# Designing a minibinder for a *Leptospira* PF09365 protein

An exposed β-strand poses a particular chemical problem. Its backbone offers hydrogen bonds, but water already satisfies them, so a partner must replace that water while also fitting the side chains nearby. In the PF09365 family protein from *Leptospira borgpetersenii*, such a strand lies among nonpolar and charged groups contributed by strands, helices and loops. The binder is a 90-residue miniprotein. All structures here are predictions, and every effect on binding is estimated from those models rather than measured.

Target sequence: MLRPSTLDFLKKLAKNNSKSWLEKNKDLFVEAKADFENLITELIVGLAKSNPSLAEVDPKKCIFRIYRDVRFSKNKEPYKTNFGASIGATGKDLGKPLFYLHVQPGGESFLAGGLYMPDSPTLKKVREHILKNSKSLKKSFRKKSLLKNSADFRI

Starting binder sequence: DEEEEDAYVRRAAKFLKAVPGQEMTDEQREKFRRLGRVRLEVVRKLKARGKPVTAKNFLEILLENPDLARRYLKENEGHDFFLIILPLDQ

In the starting model, binder residues 80–88 run antiparallel to target residues 109–117, joined by backbone hydrogen bonds. The binder's first helix covers the target's Tyr100, His102 and Phe110 and forms salt bridges with its Glu108. The third and fourth helices meet the helical part of the target, from Val126 to Leu147.

Each step mutates the working design, the best one so far, and is compared with it.

## 1. His79→Leu and Phe81→Tyr

Binder His79 lies in the loop before the strand and has no persistent contact with the target. Phe81, in the strand, rests against the target's Leu98 and Tyr116.

With both mutations the modelled interaction gets stronger, and the pair enters the working design. Tyr81 keeps the ring contacts, adds one with target Gly91 and forms a hydrogen bond to that residue's backbone. Leu79 only grazes target Met117. Elsewhere, binder Asp80 gains contact with target Tyr116, while binder Phe15 loses target Phe110. Adding a polar anchor while keeping the ring is a plausible benefit, but the credit cannot be divided between the mutations.

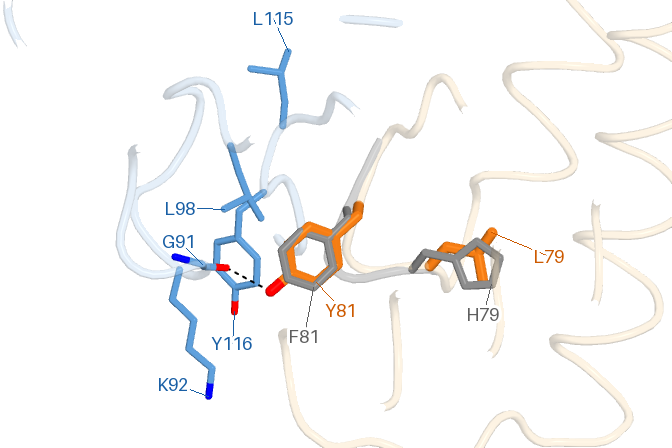
His79→Leu and Phe81→Tyr near target Gly91, Leu98 and Tyr116, with old side chains in gray, new ones in orange and target residues in blue. Throughout, dashed lines are the polar contacts of just the one model drawn; the discussion ignores those that don't recur across predictions.

## 2. Gln90→Asn

Gln90, the binder's C-terminal residue, brushes the target's Leu7, Gln104, Gly107 and Ser109.

Predicted binding is essentially unchanged, so Gln90 stays. The shorter amide forms a hydrogen bond with target Ser109, and binder Ala55 picks up contact with target Leu147. At a chain end, a new hydrogen bond may do little more than replace one to water.

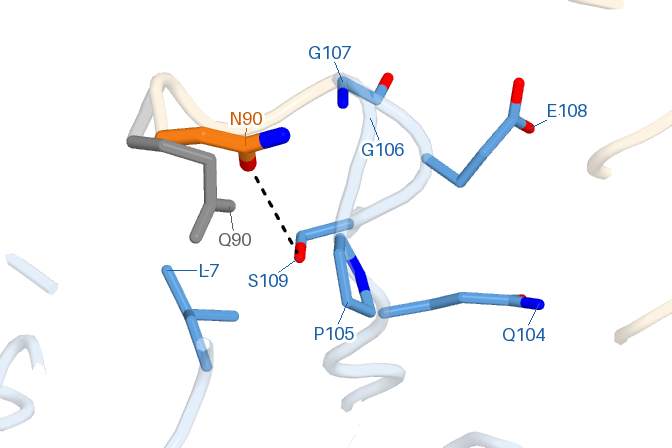
Gln90→Asn beside target Leu7, Gln104, Gly107 and Ser109.

## 3. Ala55→Met

Ala55, in the binder's third helix, makes no lasting contact with the target.

This mutation is predicted to boost binding and is carried forward. Met55 reaches Leu111, Ala112 and Gly113 on the target strand that pairs with the binder. Methionine is long, flexible and nonpolar, and it probably fills space that a methyl group leaves open, helped by the absence of a side chain on Gly113.

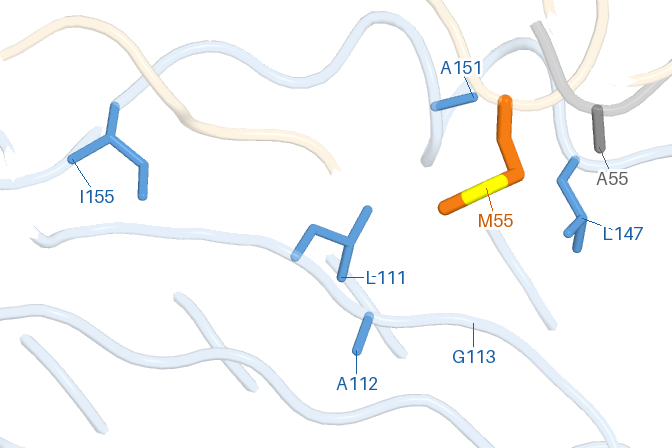
Ala55→Met with target Leu111, Ala112, Gly113 and Leu147.

## 4. Glu60→Asp

Binder Glu60, also in the third helix, has no regular partner on the target.

The modelled interaction holds level, and Glu60 is retained. Asp60 finds no partner either. Shortening an unengaged side chain while preserving its charge apparently gives the interface little to respond to.

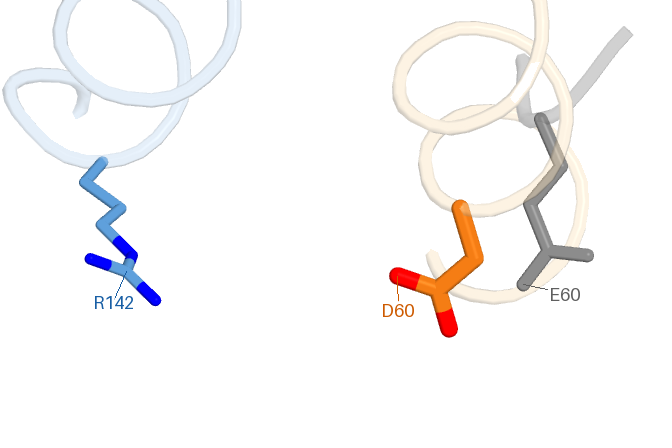
Glu60→Asp near target Arg142.

## 5. Leu63→Gly

Leu63, in the binder's third helix, lies against the target's Lys138 and Phe141.

Removing its side chain makes no clear difference to predicted binding, and the working design keeps leucine. Gly63 just skims target Ser134. Binder Glu60 now touches target Lys138, while binder Arg70 loses a hydrogen bond to the backbone of target Leu131. The leucine contacts seem dispensable, perhaps because a neighbor partly compensates.

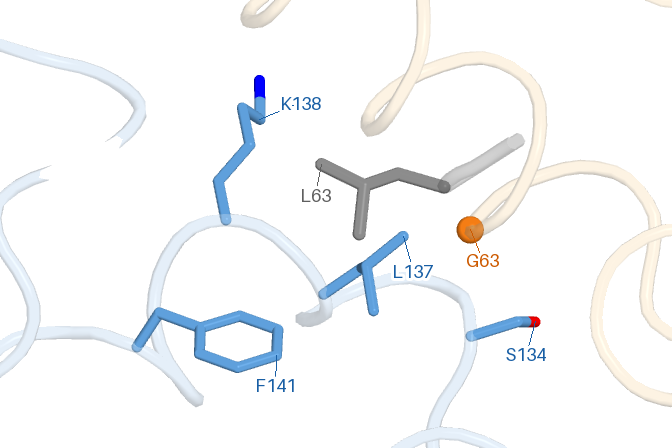
Leu63→Gly facing target Ser134, Leu137, Lys138 and Phe141.

## 6. Arg39→Tyr and Tyr81→His

Arg39, in the binder's second helix, does not engage the target. Binder Tyr81 contacts target Leu98 and Tyr116 and hydrogen-bonds to the Gly91 backbone.

The pair leaves the modelled interaction about where it was, and neither mutation is adopted. Tyr39 also stays clear of the target. His81 retains only the Tyr116 contact, and binder Arg70 again loses its hydrogen bond. Unless Tyr39 compensates indirectly, a smaller aromatic ring seems adequate here, and the bond to Gly91 is not essential.

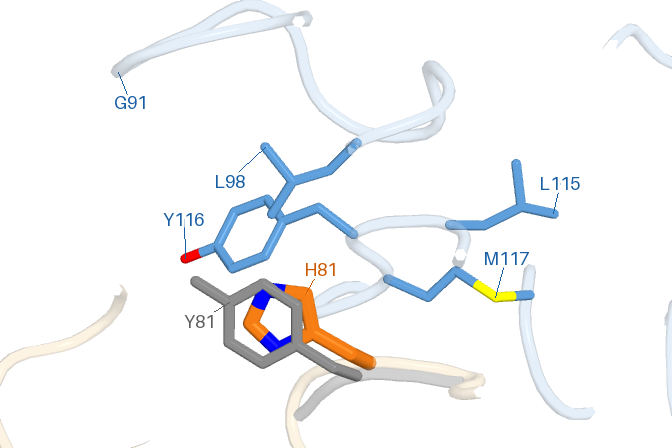
Tyr81→His among target Gly91, Leu98 and Tyr116.

## 7. Asp89→Tyr

Asp89, in the loop after the binder's strand, forms no consistent target contact.

Binding is predicted to remain much the same, so Asp89 stays. Tyr89 makes only glancing contact with target Ile155, and binder Arg70's hydrogen bond is lost. A large ring probably contributes little without a surface to settle against.

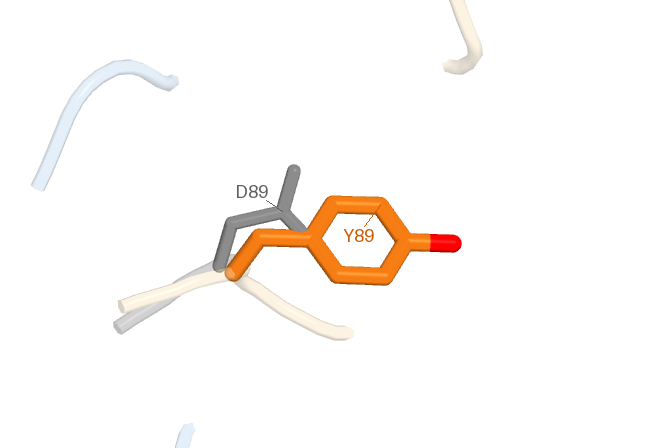
Asp89→Tyr, with no target residue close enough to be drawn.

## 8. Thr54→Trp

Thr54, in the loop leading into the binder's third helix, touches target Ala151.

The modelled interaction gets weaker, and the mutation is dropped. Trp54 lies against target Arg154 instead. Although indole rings can pair well with arginine, this bulky group may fit poorly where the small threonine sat. The contacts alone do not establish the cause.

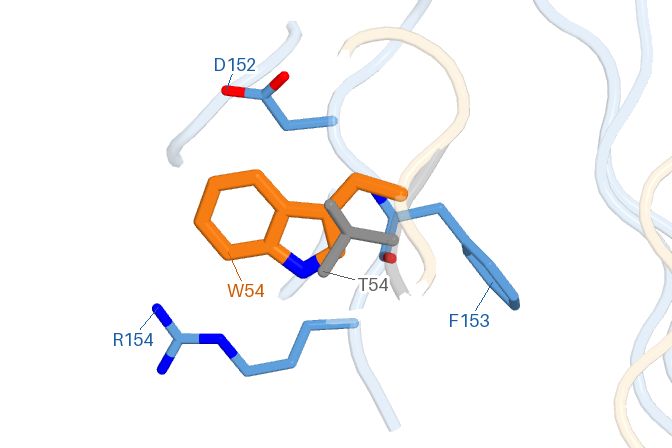
Thr54→Trp near target Asp152, Phe153 and Arg154, with the old binder laid onto the new pose.

## 9. Val19→Phe and Gln90→Asn

Val19, in the binder's first helix, contacts target Tyr100. In the current model, binder Gln90 touches target Leu7, Ser109 and Ile155 and hydrogen-bonds to Ser109.

Together the mutations are predicted to diminish binding, and both are set aside. Phe19 spreads across the target's Phe64, Ser86, Leu98 and Tyr100. Asn90 keeps Leu7 and the bond to Ser109, loses Ile155 and adds a hydrogen bond to the Gln104 backbone. Farther away, binder Leu59 loses target Phe141, binder Leu73 trades target Ile130 for Leu131, and binder Lys56 gains target Leu147.

Since Asn90 alone was neutral in step 2, albeit in an earlier design, Phe19 is the likelier cause. Its bulk may gain local contact at the expense of the fit elsewhere.

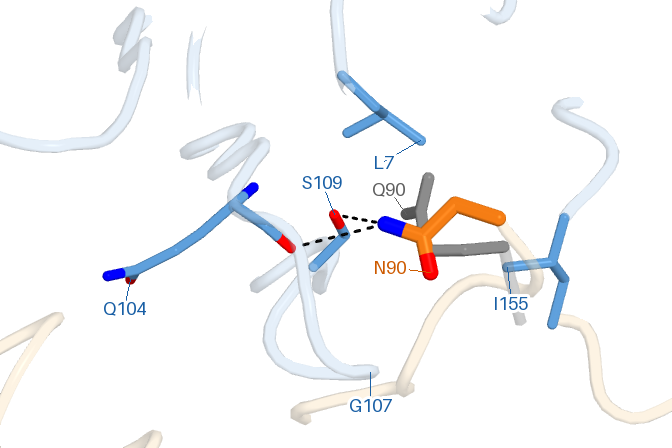
Gln90→Asn with target Leu7, Gln104, Ser109 and Ile155.

## 10. Tyr81→Leu

Binder Tyr81 holds its ring against target Leu98 and Tyr116 and hydrogen-bonds to the Gly91 backbone.

Leucine weakens the modelled interaction, so tyrosine remains. Leu81 makes only marginal contact with target Leu115, Tyr116 and Met117. Binder Asp80 also loses Tyr116, and binder Arg70 loses its hydrogen bond. Given that histidine was tolerated, the site appears to prefer a flat ring against Tyr116 over nonpolar character alone.

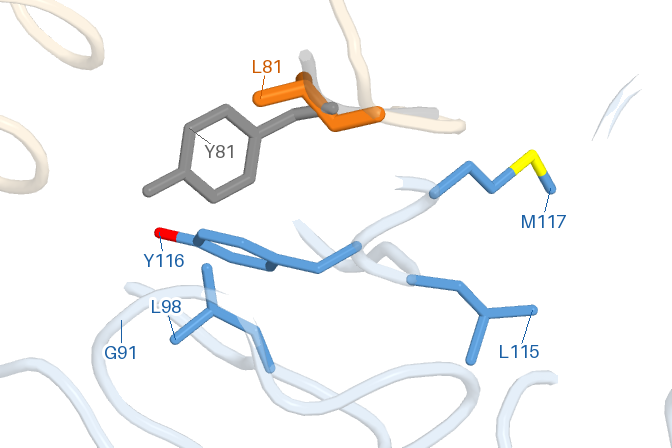
Tyr81→Leu near target Leu98, Leu115, Tyr116 and Met117.

## 11. Leu63→Met

Binder Leu63 again starts from its contacts with target Lys138 and Phe141.

No appreciable change in binding is predicted, and leucine is kept. Met63 makes no sustained target contact. Binder Met55 loses target Leu111, binder Leu59 loses target Phe141, and Arg70's hydrogen bond disappears. The contacts do not explain why these losses cost so little, but the result agrees with the tolerance of glycine here.

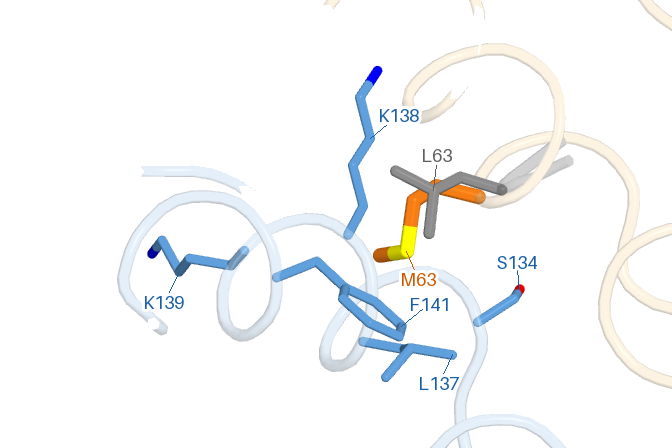
Leu63→Met opposite target Leu137, Lys138 and Phe141.

## 12. Tyr81→Asp

This mutation replaces the binder ring that meets target Leu98 and Tyr116, along with the hydroxyl that reaches toward Gly91.

The modelled interaction becomes far weaker, and Tyr81 is retained. Asp81 scarcely reaches target Leu115, and the binder shifts on the target. Binder Phe15, Met55 and Leu59 lose target Leu98, Leu111 and Phe141, respectively, although binder Phe82 gains target Leu123. Aspartate lacks a ring, as leucine does, and probably pays a further price for placing a strongly hydrated charge beside nonpolar groups.

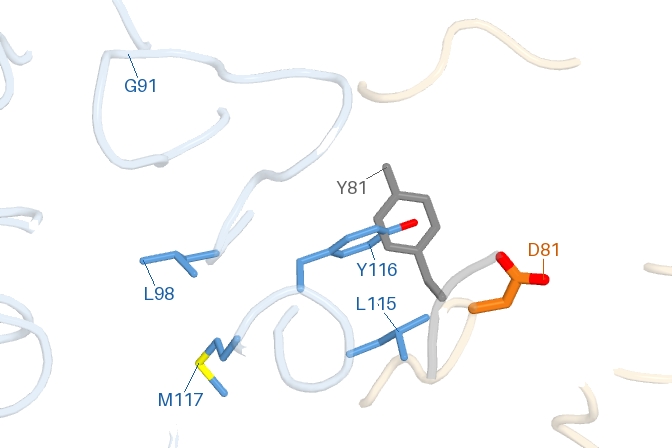
Tyr81→Asp with target Gly91, Leu98, Leu115 and Tyr116.

## 13. Arg70→Asp and Asp80→Glu

Arg70, in the binder's fourth helix, touches target Leu131 and hydrogen-bonds to its backbone. Binder Asp80, just before the strand, contacts target Tyr116 and pairs backbone to backbone with Met117.

Predicted binding improves, and both mutations join the working design. Asp70 keeps the Leu131 contact without the hydrogen bond, while Glu80 preserves the interactions of Asp80. Binder Glu77 regains a salt bridge with target Arg127 seen in the starting model, and binder Leu63 reaches target Leu147. Replacing a positive charge with a negative one near Arg127 is a reasonable explanation, though neither mutation is tested alone.

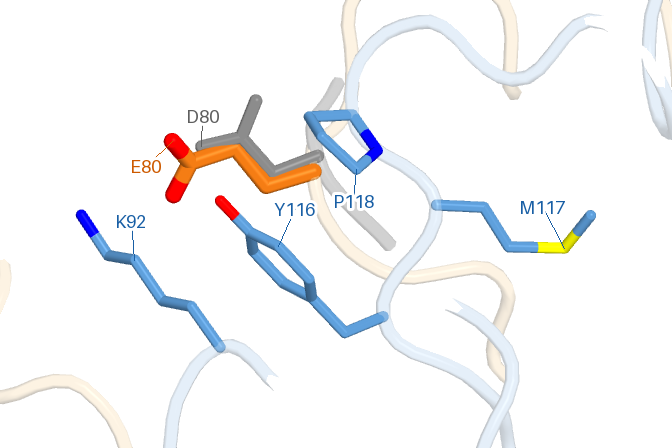
Asp80→Glu beside target Lys92, Tyr116, Met117 and Pro118.

## 14. Leu59→Phe and Ile84→Asp

Leu59, in the binder's third helix, contacts target Leu147. Ile84, in the middle of the binder's strand, shares backbone hydrogen bonding with target Gly113.

The combination is predicted to diminish binding sharply and is discarded. Phe59 has no stable target contact, while Asp84 preserves the backbone pairing. Binder Met55 loses target Leu111 and Ala112, and binder Leu63 loses target Leu147, though binder Phe82 gains target Leu123. A charge within the paired strand, an oversized ring, or both may disrupt the nonpolar packing. Intact backbone pairing at position 84 does not rescue the design.

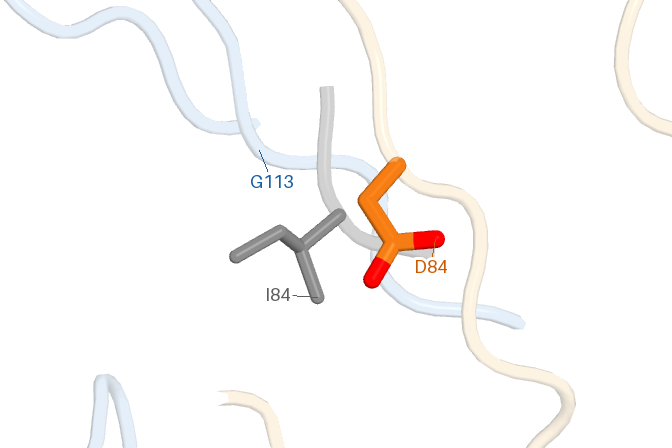
Ile84→Asp across from target Gly113.

## 15. Asn76→His

Asn76, in the binder's fourth helix, lightly touches target Leu123.

The modelled interaction gets stronger, and His76 is accepted. Histidine touches Leu123 just as lightly, so the contacts offer no clear explanation for the gain.

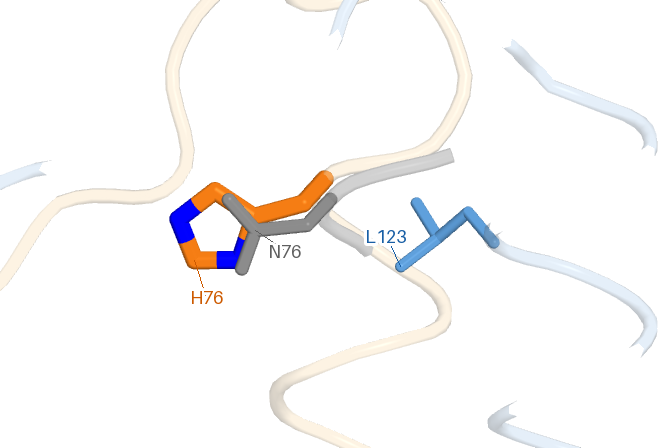
Asn76→His next to target Leu123.

## What the target asks of a binder

The best design overall carries Ala55→Met, Arg70→Asp, Asn76→His, His79→Leu, Asp80→Glu and Phe81→Tyr. Its interface is modelled with confidence, and its predicted binding is far stronger than that of the starting design.

Final binder sequence: DEEEEDAYVRRAAKFLKAVPGQEMTDEQREKFRRLGRVRLEVVRKLKARGKPVTMKNFLEILLENPDLADRYLKEHEGLEYFLIILPLDQ

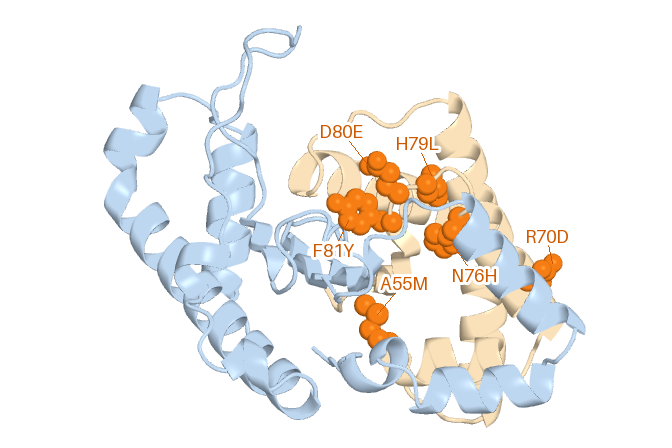
The final complex, with the target in pale blue, the binder in pale orange and the side chains that differ from the start as orange spheres.

The predictions favor a binder strand that pairs with target residues 109–117 through positions 80, 82, 84, 86 and 88, supported by well-fitted side chains. Binder position 81 favors an aromatic ring against target Tyr116. Tyrosine also reaches Leu98, although its hydrogen bond to Gly91 is not a feature of the final model. Position 55 favors methionine over alanine, covering target Leu111, Ala112 and Gly113.

Against the target's helices, the favored arrangement combines nonpolar and acidic groups. In the final model, binder Leu59 meets target Leu146 and Leu147, binder Leu73 meets Leu123 and Ile130, and binder Asp70 and Glu77 both form salt bridges with target Arg127. Histidine is preferred to asparagine at position 76, for reasons that remain unclear. In the first helix, binder Phe15 covers target Tyr100 and Phe110, while Arg10 and Lys14 pair with target Glu108. These first-helix residues persist from the start but are never varied.

Binder positions 60, 63, 89 and 90 tolerate the single substitutions tried, without predicted gain. The models argue against leucine and especially aspartate at 81, tryptophan at 54, probably phenylalanine at 19, and the combination of Phe59 with Asp84. Overall, they favor filling open nonpolar space and complementing nearby charge over simply adding bulk.